# Changes to an antibody Fv against a bacterial four helix bundle protein

Target, a bacterial four helix bundle protein: MLKDLHERVPKFSKQYKYLLGEKMLGCCAECIVLINQISTERENEKRIVYVSEISINISKLLTYVRVANELHQLGKENAYFFLSEKILDILNQTENWKKFLQKR

Starting Fv, with heavy (HC) and light (LC) chains each numbered sequentially: VH: QVQLQQSGAELVRPGTSVKMSCKAAGYTFTDDDMGWIKQRPGHGLEWIGDIDPKNGNTNYNEKFKVKATLTADTSSVTAYMQLSSLTSEDSAIYYCTRIGADDLDYWGQGTLVTVSA VL: DIVMTQSPSSLAMSVGQKVTLSCKSSQSSQSSGLGFGPYAWYQQKPGQSPKMLVYFGIDRDSGVPDRFIGSGSGTDFTLTISSVQAEDLADYFCQQFLKGRYTFGAGTKLELK

This is the structural model for those sequences.
């Protein structure tokens, strides 16, 4: 996911690089911050909040990928399906992580 | 606190069957699948299968599909595994484990099965 | 079939040393590049049942000391013990959940000198 976006966002048109590309990479940056916060958090209730925020950012990213596709910033349609399938699987991973923490 | 209490050790003859139990406590039994794991010295851990106690649906490792039969009884809050046509290769410690989201988060103490001629 | 290759098979270490255990899966889940995934690490002390140490690749279970650090992505996972203690004598197993199946590594036996 992160590597794929890092390779593709610089190829957006200049206008959409600032309007959309930066928001997409910003979702990834926020996830990195949240993961660092989880690594030092001992309270499960707070860890659940951080994992939920990760899921929100990944969900936002999926929306931005769809918008980028509709604005023809991803090139070929295979890039959209490739990215969206990957992001959906990762979102499911974070939902399972949240469910696990809720049962602990 | 989640607890899984397994039945005691079994000493059995080849060609027979054995049925072991796993009694659950400290959570809603029907909310989570129950998994079963085999451990032999030198062979590590092997997943046998799992069961949804709510409806009895099972998911087996193909290697164990004929060997193992998983059942659950919601009234006694107990999961069961039966092993059939026992051989010396079935001598192992067998664990029940709760499947949280997708992980094996709580383990029983294990049931030792010894198959001896 | 998914194969989990765990290394080393055994290791003898002194108290205070850093230990790294590795697992490699023959089949990958999708990787975020952020370190988490459907992987777990288990500790089994002599005569005891396995105990989960790390869930979802990186998240330590309740009561697990901070010296246990899970990391990895895709097919490659590690468990690092930053400063081994005497009570860490155990077998360690990695595990992947993928497509409804649970696959374990062969284990690493940690011995203390």

All structures and binding outcomes here were computed, and none was measured.

## HC Gly100→Tyr + LC Gly33→Glu

For this mutant, the predicted affinity improved over the starting Fv. Both glycines had only grazed the target. HC Tyr100 now lay against target Lys99, Phe100 and Lys103, while LC Glu33 hydrogen-bonded to the backbone of target Met1 and Leu2. Target Lys103 also switched its salt bridge from HC Asp32 to HC Asp105.

Adding side chains where there had been none probably helped, though neither change could be credited alone. The pair became part of the working design.

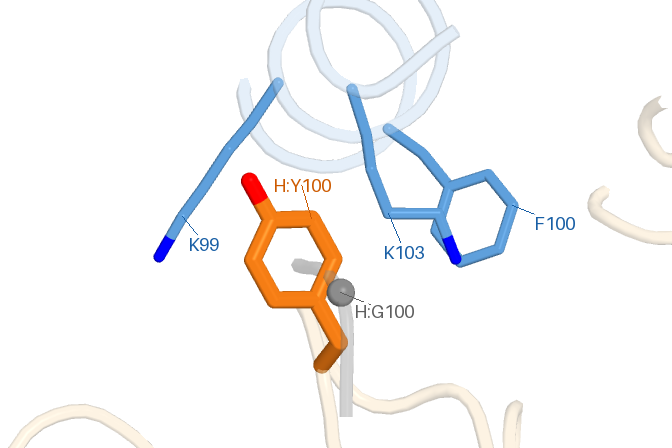
HC Gly100→Tyr beside target Lys99, Phe100 and Lys103, with the old residue in gray, the new in orange and the target's in blue. Each close-up shows one of several predicted models, with close polar atoms joined by dashes; the description keeps to bonds found in a majority of the models.

## LC Leu34→Val

Computationally, this mutant bound much less well than the working design. LC Leu34 had rested against target Ile32 and Ile90. Valine is shorter and may have fallen short of that hydrophobic surface, but no reliable complex emerged to show it. Leucine stayed.

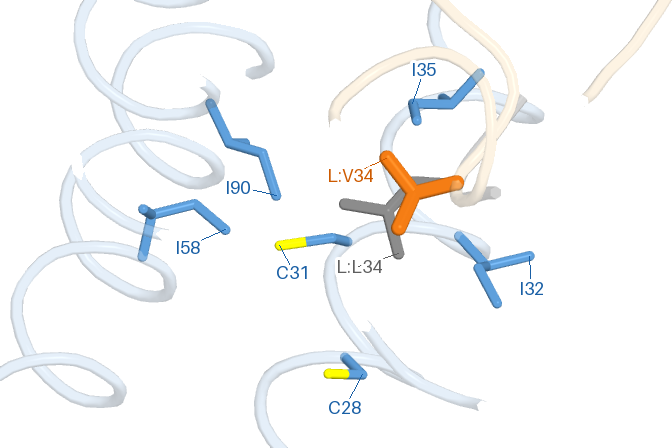
LC Leu34→Val near target Cys28, Cys31, Ile32 and Ile90.

## LC Asp59→Met

The methionine mutant's predicted binding was far weaker than the working design's. LC Asp59 had formed a salt bridge with target Arg47 and a hydrogen bond with target Trp97. Methionine lacks the carboxylate behind both, a plausible cause, although the mutant could not be placed on the target with confidence. The change was dropped.

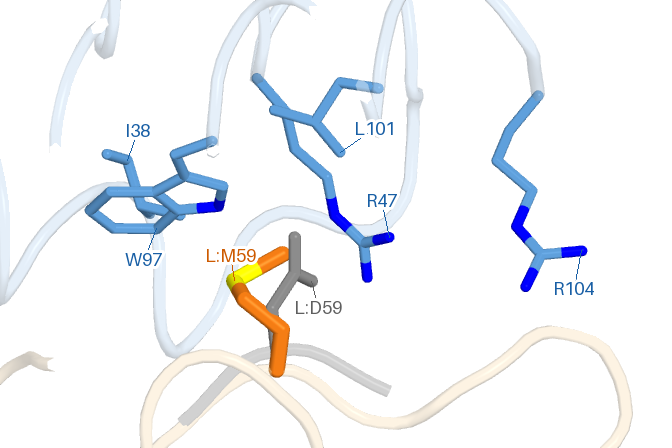
LC Asp59→Met among target Ile38, Arg47, Trp97, Leu101 and Arg104.

## HC Asp103→Leu

With this change, the predicted affinity rose sharply. Both the old and new side chains touched target Phe100, and elsewhere LC Glu33 gained a hydrogen bond to the backbone of target Lys3.

Leucine probably suited the aromatic ring better, since it offers a nonpolar surface without the cost of stripping water from a charge. An existing contact can thus be worth revisiting for its chemistry. HC Leu103 joined the working design.

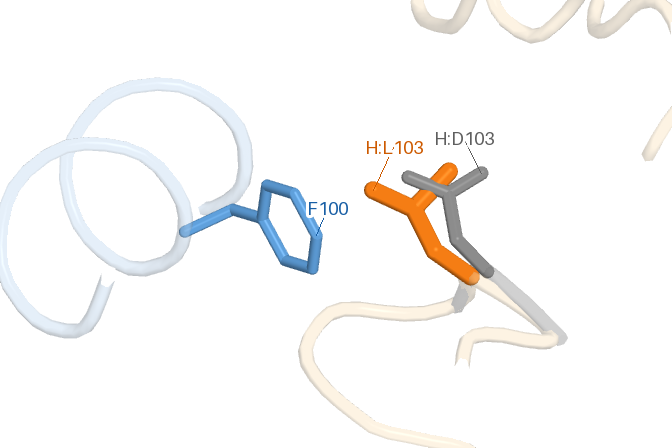
HC Asp103→Leu next to target Phe100.

## LC Pro38→Leu + LC Phe56→His

In the calculations, this pair compared very unfavorably with the working design. LC Leu38 met target Gln93, as proline had. LC Phe56 had spanned target Gln93, Asn96 and Trp97, whereas histidine kept only Trp97. LC Ser31 also lost touch with target Ile90.

The smaller, more polar ring may have covered the helix less well, or removing proline may have loosened its loop. The two effects could not be separated, and neither change was kept.

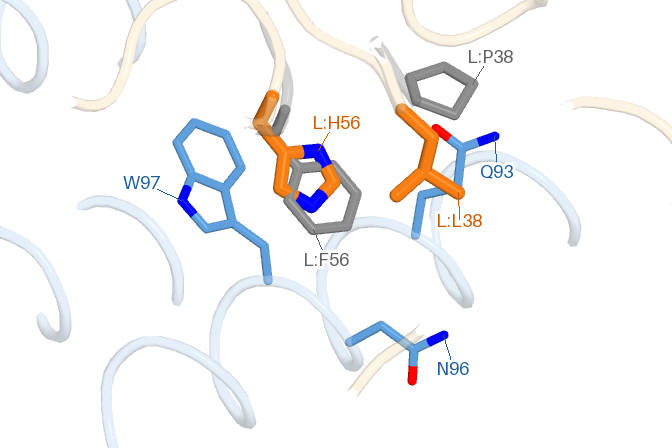
LC Pro38→Leu and LC Phe56→His with target Gln93, Asn96 and Trp97.

## LC Asp59→Met, with HC Leu103 present

On the updated working design, methionine gave far weaker predicted binding. This time the model showed its contacts: LC Met59 lay against target Ile38, Arg47 and Trp97, without aspartate's salt bridge or hydrogen bond. LC Glu33 also lost its bond to target Lys3. Extra nonpolar contact apparently could not replace the polar pairing, so aspartate remained.

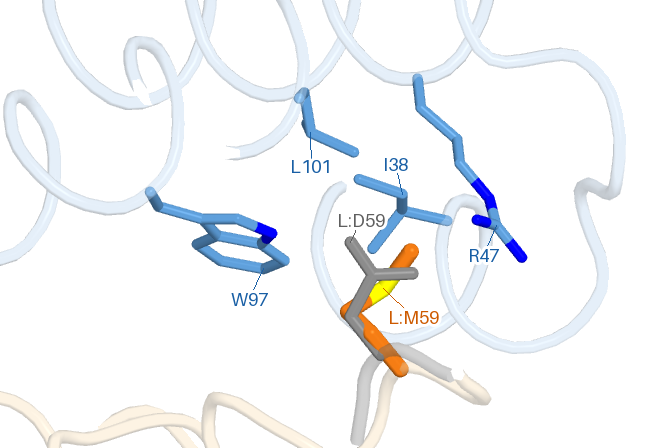
LC Asp59→Met beside target Ile38, Arg47, Trp97 and Leu101.

## HC Ala101→Met + LC Tyr55→Asn

For this mutant, the computed affinity fell steeply. HC Met101 extended alanine's contact with target Asn96 to Lys99 and Phe100. In the framework, LC Tyr55 had touched both target Trp97 and Phe100, but asparagine reached only Phe100.

Losing an aromatic partner for target Trp97 may have been costly, though methionine could also have crowded its site. Both changes were discarded.

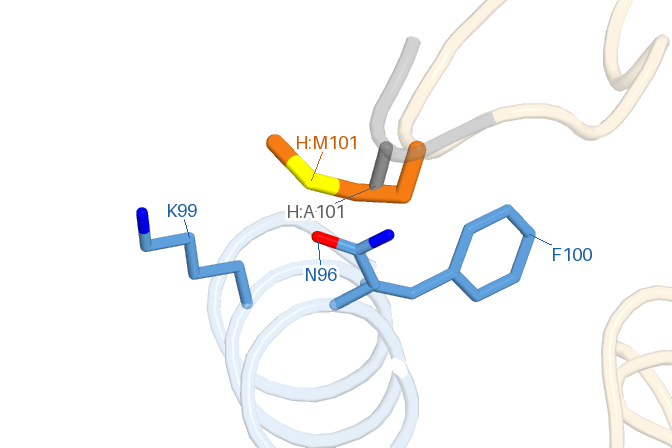
HC Ala101→Met facing target Asn96, Lys99 and Phe100.

## HC Tyr100→Trp + LC Glu33→Tyr

As modelled, this mutant bound far less favorably than the working design. HC Trp100 kept tyrosine's partners, target Lys99, Phe100 and Lys103. LC Tyr33 found no consistent contact, whereas glutamate had hydrogen-bonded to the backbone of target Met1, Leu2 and Lys3.

A carboxylate suits the exposed backbone amides at the start of a helix, making its loss the likelier cause, although tryptophan was never tested alone. Neither change was carried forward.

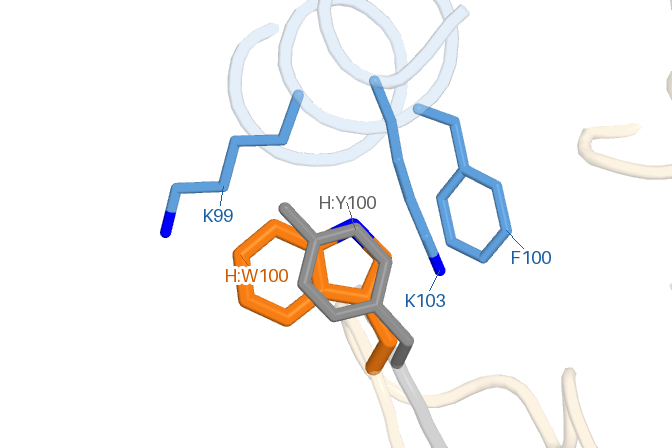
HC Tyr100→Trp alongside target Lys99, Phe100 and Lys103.

## LC Gln30→Asp

This mutant's predicted binding was stronger than the working design's. Aspartate preserved glutamine's hydrogen bond to the backbone of target Met1 and its contacts with target Lys86 and Ile90, while adding a salt bridge to Lys86. That attraction seemingly outweighed the like charge of nearby target Asp4. LC Asp30 entered the working design.

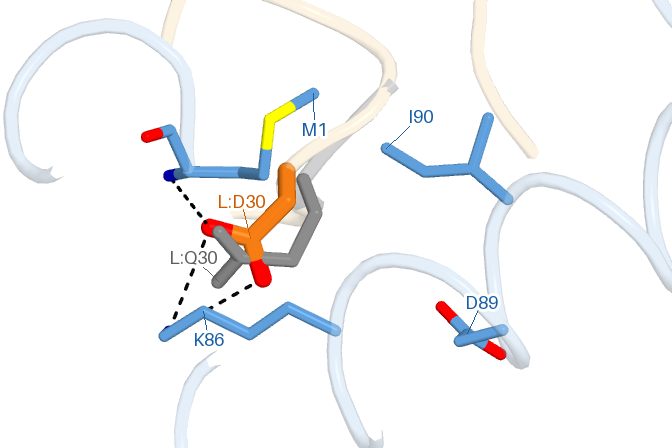
LC Gln30→Asp near target Met1, Lys86, Asp89 and Ile90.

## LC Phe36→Ser

With serine, the expected affinity declined greatly. LC Phe36 had nestled among target Ile35, Ile90, Thr94 and Trp97. A small polar side chain would presumably leave this largely hydrophobic site unfilled, though the mutant yielded no trustworthy bound structure. Phenylalanine was retained.

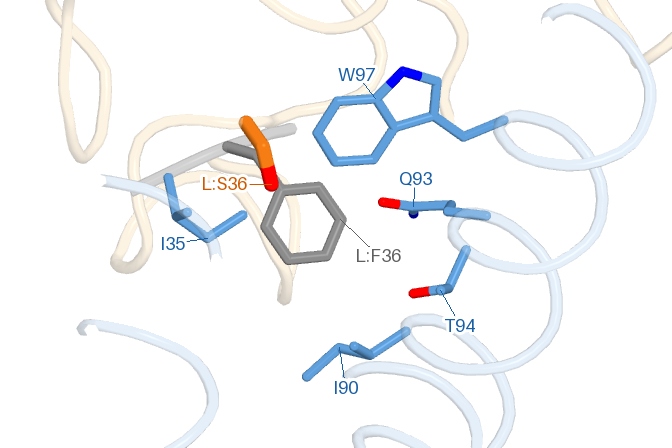
LC Phe36→Ser among target Ile35, Ile90, Gln93, Thr94 and Trp97.

## LC Gly35→Tyr

Computationally, this mutant bound much more poorly than the working design. Glycine had only brushed target Ile35. Tyrosine reached target Ile35, Thr94 and Trp97 and hydrogen-bonded to Thr94, but LC Asp30 lost its bonds to target Met1 and Lys86 and approached the negative charge of target Asp89.

Accommodating the ring probably shifted the loop, so a local gain came at its neighbors' expense. Glycine stayed.

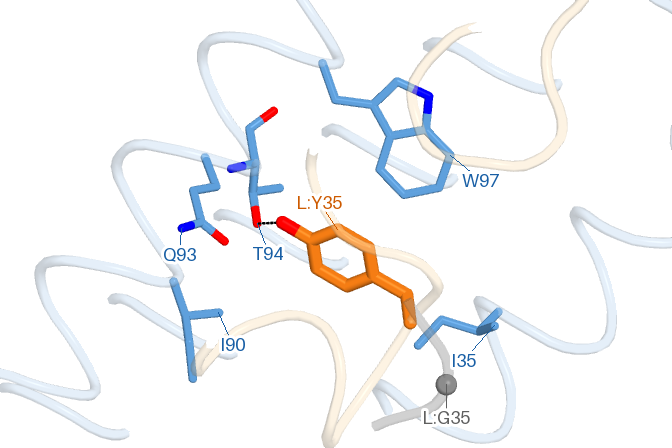
LC Gly35→Tyr with target Ile35, Thr94 and Trp97.

## LC Phe36→Tyr

Here, predicted binding was far weaker than that of the working design. Tyrosine still touched target Ile35 and Trp97 and hydrogen-bonded to Thr94, but it traded phenylalanine's contact with target Ile90 for Gln93. LC Asp30 also let go of target Met1.

Together with the serine result, this suggested that the site preferred a fully nonpolar ring. The change was rejected.

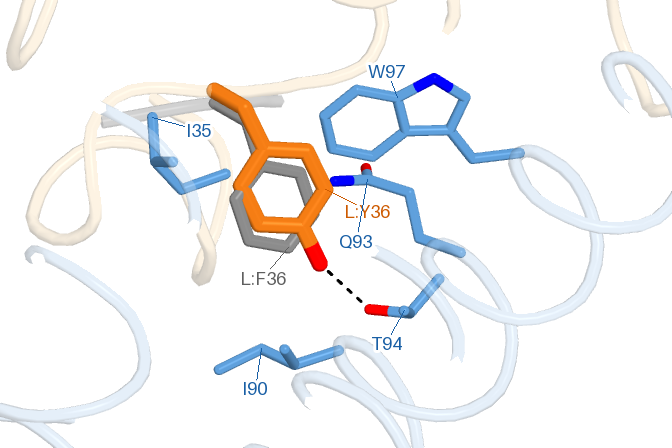
LC Phe36→Tyr beside target Ile35, Ile90, Gln93, Thr94 and Trp97.

## LC Leu34→Val, with HC Leu103 and LC Asp30 present

For valine in this setting, the predicted affinity dropped sharply. Leucine had contacted target Cys28, Cys31 and Ile90, while valine met only target Ile35. Hydrogen bonds from LC Asp30 to target Met1 and from LC Ser31 to target Gln93 also disappeared.

The shorter side chain, branched close to the backbone, appeared to seat the loop differently. Leucine was again kept.

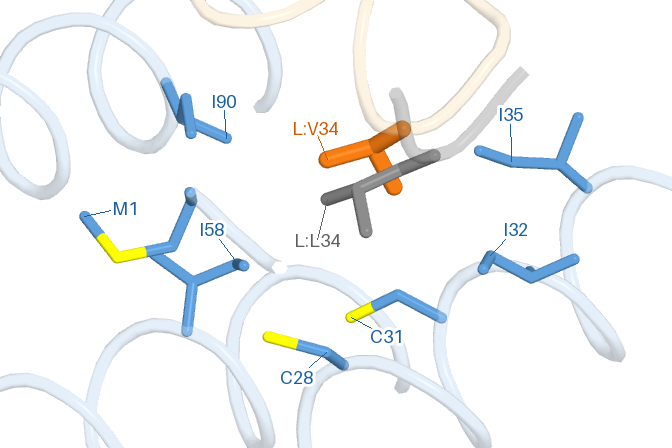
LC Leu34→Val near target Met1, Cys28, Cys31, Ile35 and Ile90.

## LC Asp59→Leu

In the model, this mutant bound less favorably than the working design. Like methionine, leucine touched target Ile38, Arg47 and Trp97 but gave up aspartate's salt bridge and hydrogen bond, again pointing to a polar requirement. The contacts did not explain why this decline was milder. Aspartate remained.

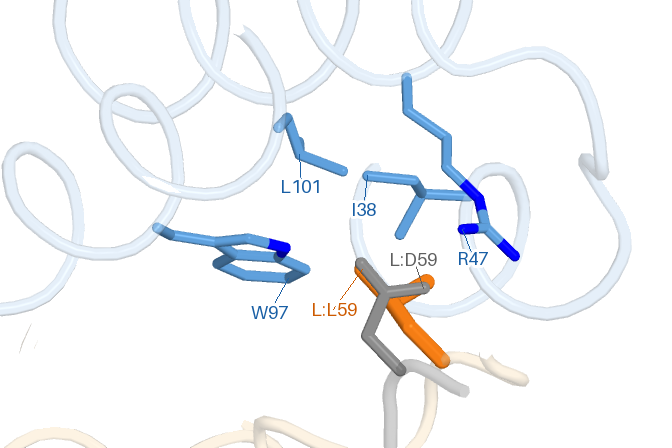
LC Asp59→Leu with target Ile38, Arg47, Trp97 and Leu101.

## LC Ser29→Pro

The proline mutant's computed binding was stronger than the working design's. Serine had only skimmed target Gln93, and proline made no lasting target contact. Elsewhere, LC Lys99 gained a salt bridge with target Asp89.

Proline restricts the backbone and may have favored a useful loop shape, but its own contacts offered no explanation. The change was kept.

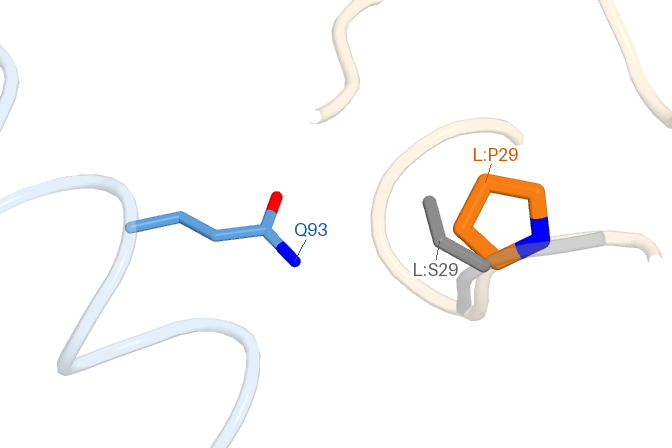
LC Ser29→Pro near target Gln93.

## The final design and what this target wants

The best design combined HC Gly100→Tyr + HC Asp103→Leu + LC Ser29→Pro + LC Gln30→Asp + LC Gly33→Glu. It had a confidently modelled interface and was predicted to bind far better than the starting Fv.

Final sequences: VH: QVQLQQSGAELVRPGTSVKMSCKAAGYTFTDDDMGWIKQRPGHGLEWIGDIDPKNGNTNYNEKFKVKATLTADTSSVTAYMQLSSLTSEDSAIYYCTRIYADLLDYWGQGTLVTVSA VL: DIVMTQSPSSLAMSVGQKVTLSCKSSQSPDSSELGFGPYAWYQQKPGQSPKMLVYFGIDRDSGVPDRFIGSGSGTDFTLTISSVQAEDLADYFCQQFLKGRYTFGAGTKLELK

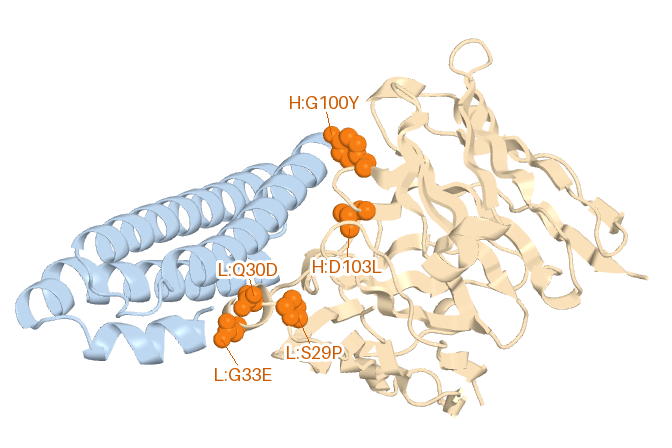
The final complex, with the target in pale blue, the binder in pale orange and side chains that differ from the start as orange spheres.

The predictions favored hydrophobic packing in two regions. Around target Phe100, they preferred leucine to aspartate at HC 103, alongside HC Tyr100, whose contribution was never isolated. On the surface running from target Cys28 and Ile90 to Ile35 and Trp97, they favored leucine's reach at LC 34 and an unsubstituted phenyl ring at LC 36. Aromatic LC Tyr55 and Phe56 also seemed worth keeping near target Trp97, on evidence from paired changes only.

Acidic side chains were favored where they had specific partners: LC Asp59 with target Arg47 and Trp97, LC Asp30 with target Lys86, and probably LC Glu33 with the target's N-terminal backbone. Proline at LC 29 and glycine at LC 35 likely served loop shape.

The predictions argued against shortening LC 34, adding a hydroxyl at LC 36, placing a bulky ring at LC 35 or making LC 59 nonpolar, even when the new side chain made contacts of its own.